Designing a minibinder for a ribosomal protein acetyltransferase

The target is [ribosomal protein bS18]-alanine N-acetyltransferase from Saganbacteria.

Target sequence: MIKIFLLTEKELPEVIAIENLSFPFPWKPEQFSKNLPQFYCAKIDDKVVGFIGIEKIHDEAHILHMAVDPAFRRQGIGKLMLEEALKTDASKFILEVRESNSPARSLYESFGFKEAYRRKKYYNDNDEDALVMIYEKKPA

Starting binder sequence: MTVEEKFEELLKELDKLPPEKKKEVINIIEEVIELSEKKGNKLIKFIDDAVEIIKKDPSLAFLAYISARKFLMSL

Structure prediction before any mutation:
């Protein structure tokens, strides 16, 4: 069973390990222990298998960082973490994603995120565009 | 252009925003400038990107805030 928890000091070593496996330029460990962004962890039997970092500013929630342990991909972990993020009390949800990251784009689109802005040649390693995707949550 | 000149251009675009958005974007950009003062070309490009976002669509002002947050994480 996959469960979502707030990140605390207990989870930090496993979160850092996933970060280092997932990104060519990992965030520094201290950036996971600060108040912002707020991180949630996905766990299977007390093992951290993913994390998602969210920063709320006024009525917007920005998803700044997200990863799933490579050994546990394709088990719905990303979907569950995004579902938790979308419970944030905000009217608009924003993220940035590499144009080439088709699995992530498909996941976001399935939740109603739509491309709102394109940052041309944003990534310096390969001149890849970044897509800014927005999900606008209507008042009930 | 210098960092100071780019920042002045950014301030002009921010005047088009609601005060609460303007305040948040200014605060984070000033933090970036303070922490990155020795990295001129990267800082200039970052401010330029913020100007372009807000100029193109002021409703995306907090995207400039998020870009600043991510820039700080890269330091």
């Amino acid at each position: 069973m996959i469960k979502i928890f707030l990140l605390t000091e207990k989870e930090l070593p496993e979160v850092i390990a996933i970060e280092n496996l997932s990104f060519p330029f990992p965030w520094k460990p201290e950036q996971f222990s600060k108040n912002l962004p707020q991180f949630y962890c996905a766990k299977i039997d007390d093992k951290v298998v993913g994390f998602i970092g969210i920063e709320k500013i006024h009525d917007e929630a920005h998803i700044l960082h997200m990863a799933v342990d490579p050994a546990f991909r394709r088990q719905g972990i990303g979907k569950l973490m995004l579902e938790e993020a979308l419970k944030t009390d905000a009217s608009k949800f924003i993220l940035e994603v590499r144009e080439s990251n088709s699995p992530a784009r498909s996941l976001y689109e399935s939740f109603g995120f739509k491309e709102a802005y394109r940052r041309k040649k944003y990534y310096n390693d390969n001149d890849e565009d970044a897509l800014v995707m927005i999900y606008e949550k209507k008042p009930a | 252009m210098t960092v100071e000149e780019k920042f002045e251009e950014l301030l002009k675009e921010l005047d088009k925003l609601p005060p609460e958005k303007k305040k948040e974007v200014i605060n984070i950009i000033e933090e970036v400038i303070e922490l990155s003062e020795k990295k001129g070309n990267k800082l200039i490009k970052f401010i330029d990107d913020a100007v372009e976002i807000i100029k193109k669509d002021p409703s995306l002002a907090f995207l400039a805030y998020i870009s600043a947050r991510k820039f700080l994480m890269s330091l």

All structures and changes in binding described here are predicted, not measured.

The first candidate carries the binder edits F62->I and I66->Y. Taken together, they appear to disfavor predicted binding strongly. In the starting binder, which remains the working design, loop residue F62 rests against target I57, H58 and E60, while I66 in helix 4 meets target H62 and L64. The candidate has no reliable docked position, so we can only suspect that losing one ring or adding the other spoils the fit.

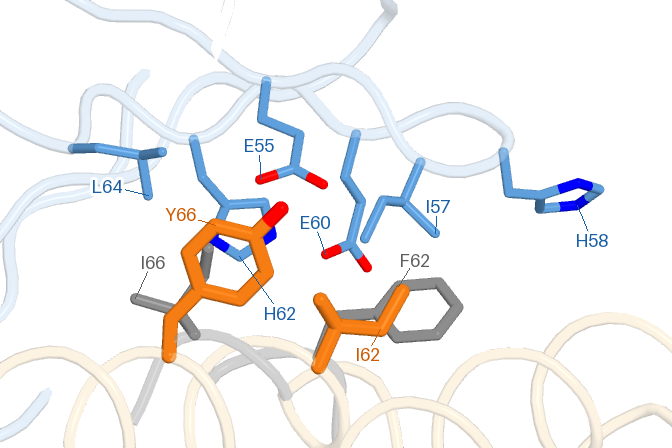
F62->I and I66->Y near target E55, I57, H58, E60, H62 and L64, with old side chains gray, new ones orange and target residues blue. The close-ups each come from a single predicted structure, whose polar contacts are dashed; the text follows the consensus of the predictions, so the two can differ.

Next come L35->I, F62->Y and Y65->L; binding drops sharply, per the model. Binder L35 has no lasting target contact, but Y65 in helix 4 hydrogen-bonds to target E55 and leans on I57. Leucine cannot make that bond, which may matter, though the complex is too uncertain to separate the edits.

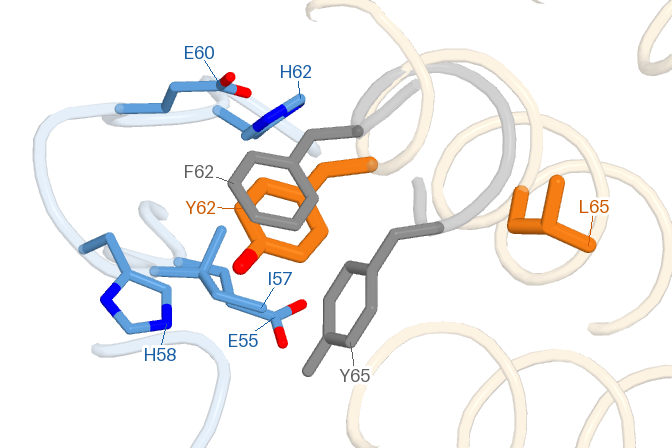
F62->Y and Y65->L beside target E55, I57, H58, E60 and H62.

Predicted affinity after E24->G, K45->R and I66->V stands far below that of the working design. Binder E24 in helix 2 touches target I57 and hydrogen-bonds to H58, whereas K45 only grazes target N124. Glycine removes a side chain and tends to loosen helices, and valine shortens the reach toward target H62 and L64. Either could hurt, but no dependable arrangement emerges to confirm it.

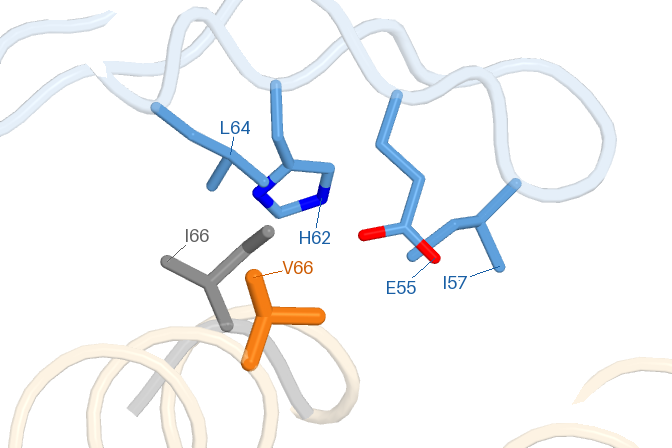
I66->V with target E55, I57, H62 and L64.

Per the model, L63->Q with M73->E probably lowers affinity a great deal. Both lie in helix 4, where L63 contacts target E96 and V132, and M73 nestles against target W27, Q31 and P37. The model cannot place this candidate with confidence. Plausibly, polar side chains are too costly to bury where greasy ones sat.

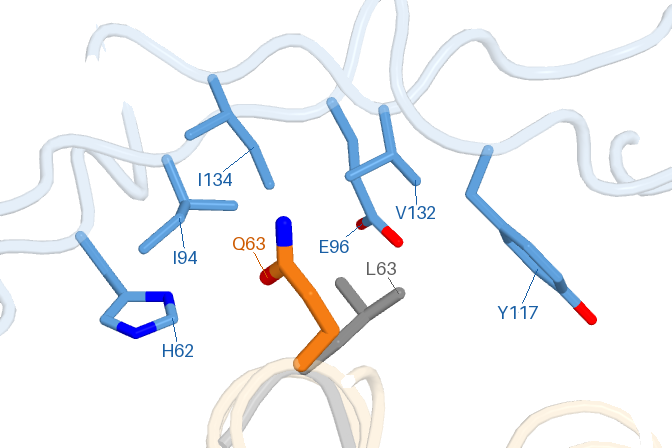
L63->Q, laid onto the earlier design's pose, among target H62, I94, E96, Y117, V132 and I134.

When it comes to I53->A, K56->E and F62->I, predicted binding gets much worse. Binder I53 and K56 in helix 3 both lie against target Y117. Alanine offers that ring less surface, glutamate reverses a charge, and position 62 again loses its ring. With the docking unresolved, any of these could be responsible.

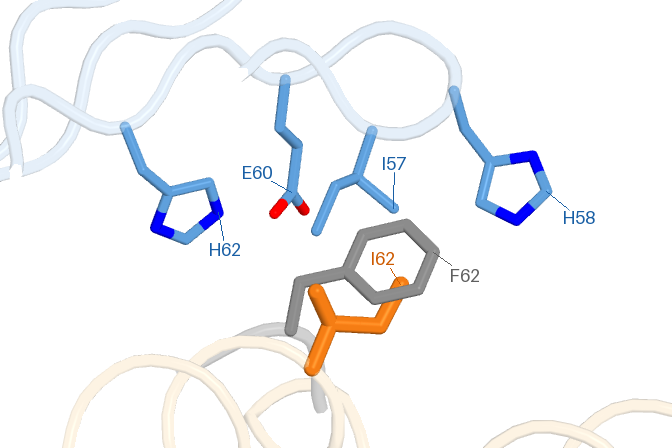
F62->I next to target I57, H58, E60 and H62.

The edits K45->S, I53->Y and L63->H push predicted binding steeply downward. Binder K45 has little contact to lose, but I53 by target Y117 and L63 by target V132 both give way to more polar rings. These may fit poorly, although the model offers no trustworthy complex to inspect.

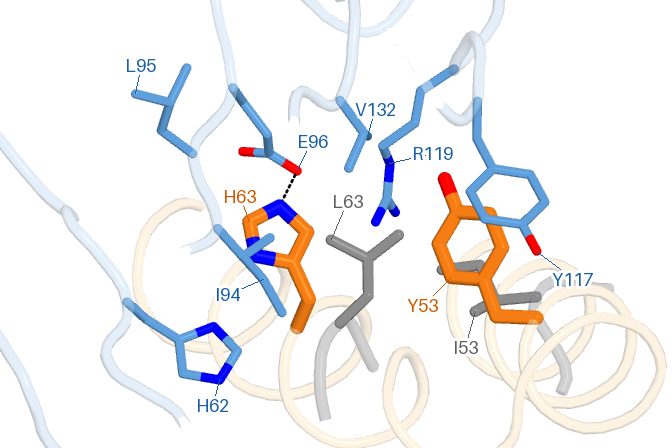
I53->Y and L63->H amid target H62, I94, E96, Y117, R119 and V132.

As a group, F62->L, S67->D and M73->W appear to disfavor modelled binding. Binder L62 keeps target I57 but loses H58 and E60. In helix 4, D67 trades serine's hydrogen bond to target R119 for a salt bridge, yet also sits near the negative target E96. Binder W73 hydrogen-bonds to target Q31 and gives up P37, while binder I66 leaves target L64. Repulsion and lost packing may outweigh the new bonds.

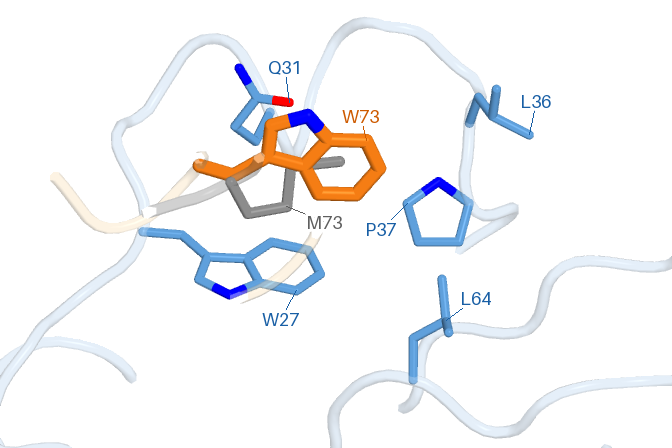
M73->W with target W27, Q31, L36, P37 and L64.

Now try E24->L, E37->R and F62->M; binding holds roughly steady, per the model. Binder L24 still touches target H58, without the hydrogen bond or the I57 contact. Binder M62 retains only target E60, and R37 stays clear of the target, as E37 did. Elsewhere, binder K21 gains a salt bridge to target D59 and I66 reaches target I57, perhaps compensating. The working design stays unchanged.

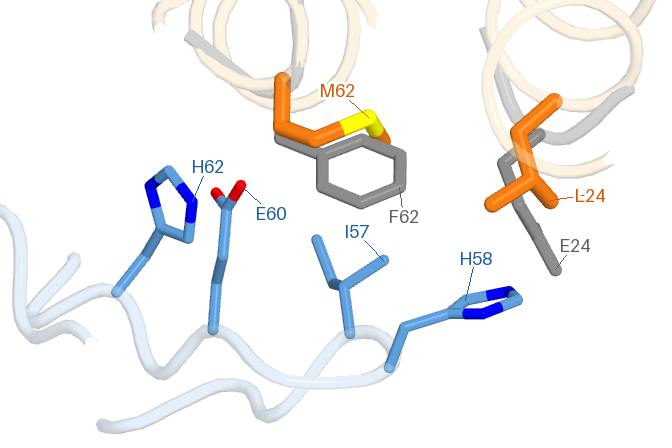
F62->M and E24->L beside target I57, H58, E60 and H62.

Computed affinity after F62->Y, L63->M and L75->F falls well short of the working design's. Terminal binder residue L75 hydrogen-bonds to target K28 through backbone, which need not depend on its side chain, and methionine keeps position 63 hydrophobic. The old contacts do not explain this result, and the new ones cannot be modelled reliably.

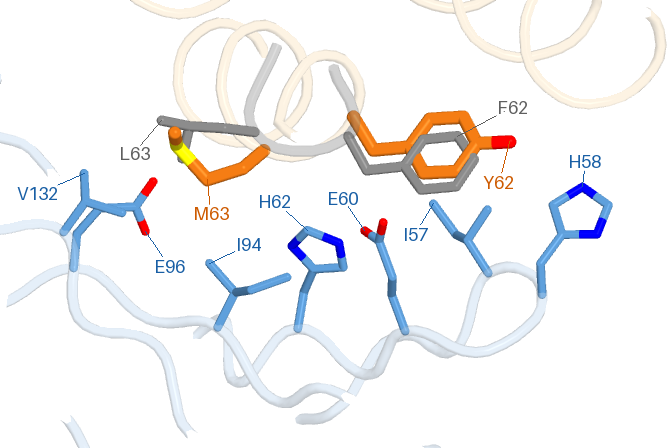
L63->M and F62->Y near target I57, H58, E60, H62, I94, E96 and V132.

According to the model, Y65->N with S67->D probably reduces affinity severely. Asparagine is much shorter than binder Y65, which spans target I57 and E55. Aspartate at 67 may again bring negative charge near target E96. Both explanations are tentative, since the binder finds no convincing placement.

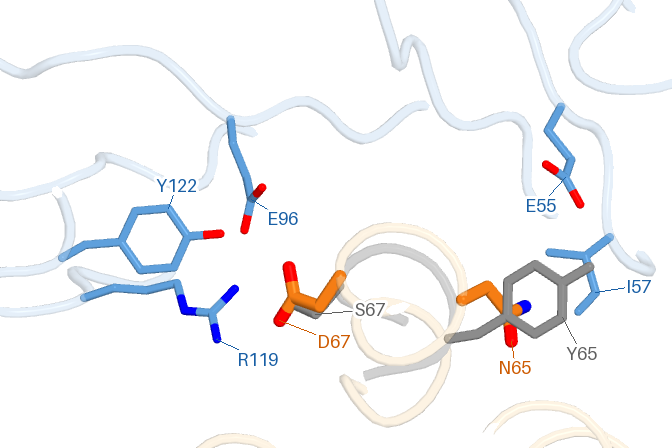
Y65->N and S67->D, laid onto the earlier design's pose, with target E55, I57, E96, R119 and Y122.

With E20->L, L60->Q and L75->I, expected binding gets far worse. Binder E20 in helix 2 touches target H58, and loop residue L60 sits against target Y117. Glutamine may be a poor partner for that aromatic surface, but the uncertain docking leaves the other edits under suspicion too.

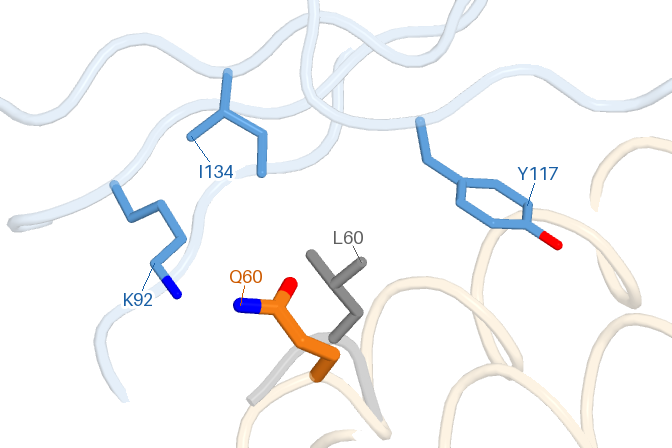
L60->Q near target K92, Y117 and I134.

Together, D49->S, I53->L and F62->L move predicted binding downward. In helix 3, S49 hydrogen-bonds to target R119, which aspartate only brushed, and L53 adds R119 to its Y117 contact. However, binder L62 again holds only target I57, binder Y65 leaves I57, and binder K70 loses its salt bridge to target E96. These losses seem to exceed the gains.

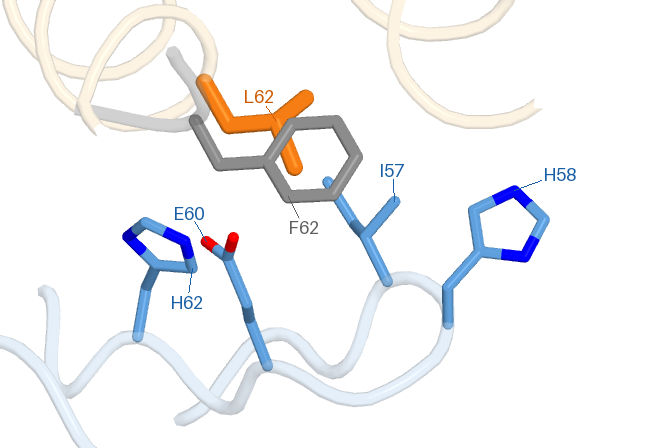
F62->L beside target I57, H58, E60 and H62.

Taken as a set, P18->E, S36->N and M73->K appear to weaken predicted binding greatly. Binder loop residues P18 and S36 make no persistent target contact, though they could shape the fold. Lysine puts a charge where methionine met target W27 and P37. That is a likely liability, but there is no credible complex to check.

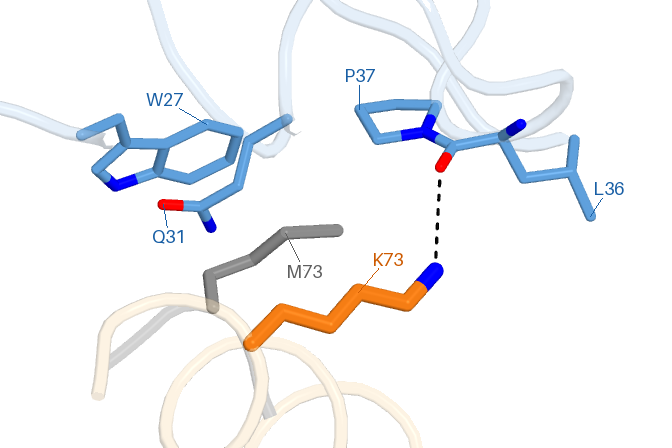
M73->K with target W27, Q31, L36 and P37.

Next are K45->R, A61->K and F62->Y; binding rises markedly, per the model. Binder Y62 keeps phenylalanine's contacts with target I57, H58 and E60, and both it and K61, where alanine made no steady contact, form backbone hydrogen bonds with E60. Binder R45 has no stable partner, but K42 now bonds to target N124, and F46 engages target R119 and Y122. Binder E24 and L63 lose some packing.

This suggests a binder seated slightly differently, with its loop and helix 3 better anchored. F62->Y and K45->R both appeared in poorer candidates, and A61->K is never tested alone, so credit belongs to the combination. All three edits enter the working design.

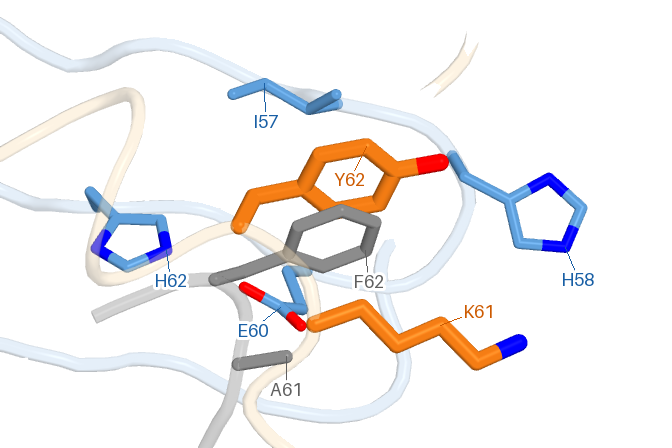
F62->Y and A61->K alongside target I57, H58, E60 and H62.

Modelled affinity after S59->D and Y62->N stands far below that of this new working design. Binder S59 hydrogen-bonds to target K92, and aspartate could in principle pair with that lysine. Asparagine, however, has little of tyrosine's surface to offer target I57 and H58. That may be the cost, though the binding geometry is left undetermined.

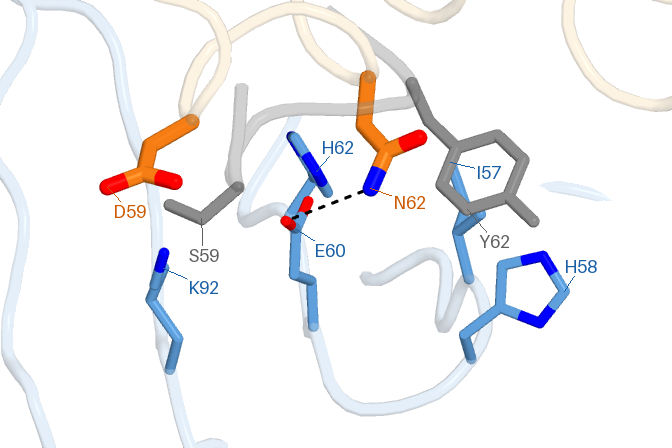
Y62->N and S59->D with target I57, H58, E60, H62 and K92.

Per the model, the combination P18->E, L60->F and Y65->F probably cuts affinity substantially. Binder E18 gains a hydrogen bond to target H58, and F65 stays on target I57 as tyrosine did. Binder F60 keeps target Y117 and I134 but loses leucine's contact with I94. Meanwhile, binder K42 and F46 let go of target N124, R119 and Y122. The larger ring may shift the binder and loosen helix 3.

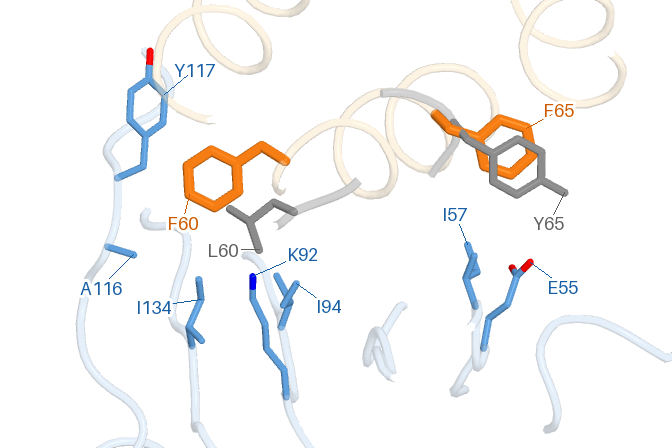
L60->F and Y65->F among target E55, I57, K92, I94, Y117 and I134.

As for K16->Y and F46->I, predicted binding gets better. Binder position 16, in a loop, stays off the target. Binder I46 gives up the contact with target Y122 but keeps the backbone hydrogen bond to R119. Binder K42 gains hydrogen bonds to the backbone of target K121 and Y123, plus a salt bridge to D127. Perhaps the smaller side chain lets helix 3 settle against this loop, though neither edit is isolated. Both are kept.

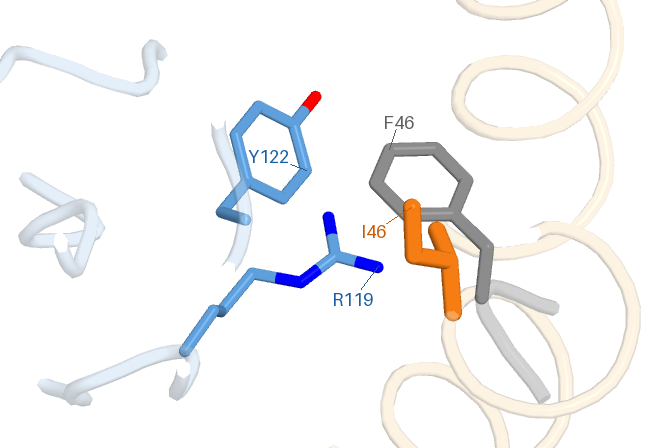
F46->I beside target R119 and Y122.

This last candidate is the best overall. It carries K16->Y, K45->R, F46->I, A61->K and F62->Y, has a confidently modelled interface, and is predicted to bind far better than the start.

Final binder sequence: MTVEEKFEELLKELDYLPPEKKKEVINIIEEVIELSEKKGNKLIRIIDDAVEIIKKDPSLKYLAYISARKFLMSL

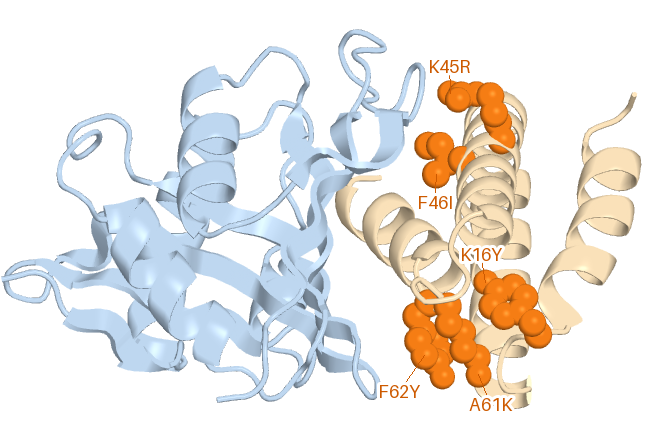
The final complex, with the target pale blue, the binder pale orange and side chains that differ from the start as orange spheres.

What does this target want? Every candidate combines edits, so lessons about single positions are inferences. The predictions favor positive side chains at binder 42 and 45, which in the final model bond to the target loop from K120 to D127, with isoleucine beside them at 46. They favor aliphatic side chains at binder 53 and 60 against target Y117, with L60 also reaching I94 and I134. At binder 61 and 62, they favor backbone hydrogen bonds to target E60 and, in the best combination, a tyrosine covering I57 and H58.

Along helix 4, the predictions favor keeping Y65, I66 and M73 against target I57, L64 and W27 respectively, a small, neutral S67 bonded to target R119, and positive R69 and K70 paired with target E55 and E96. They caution against charge at binder 73, aspartate at 67, polar or aromatic replacements at 60, and isoleucine, leucine or asparagine at 62. Throughout, a new bond seems worthwhile only if the rest of the interface stays seated.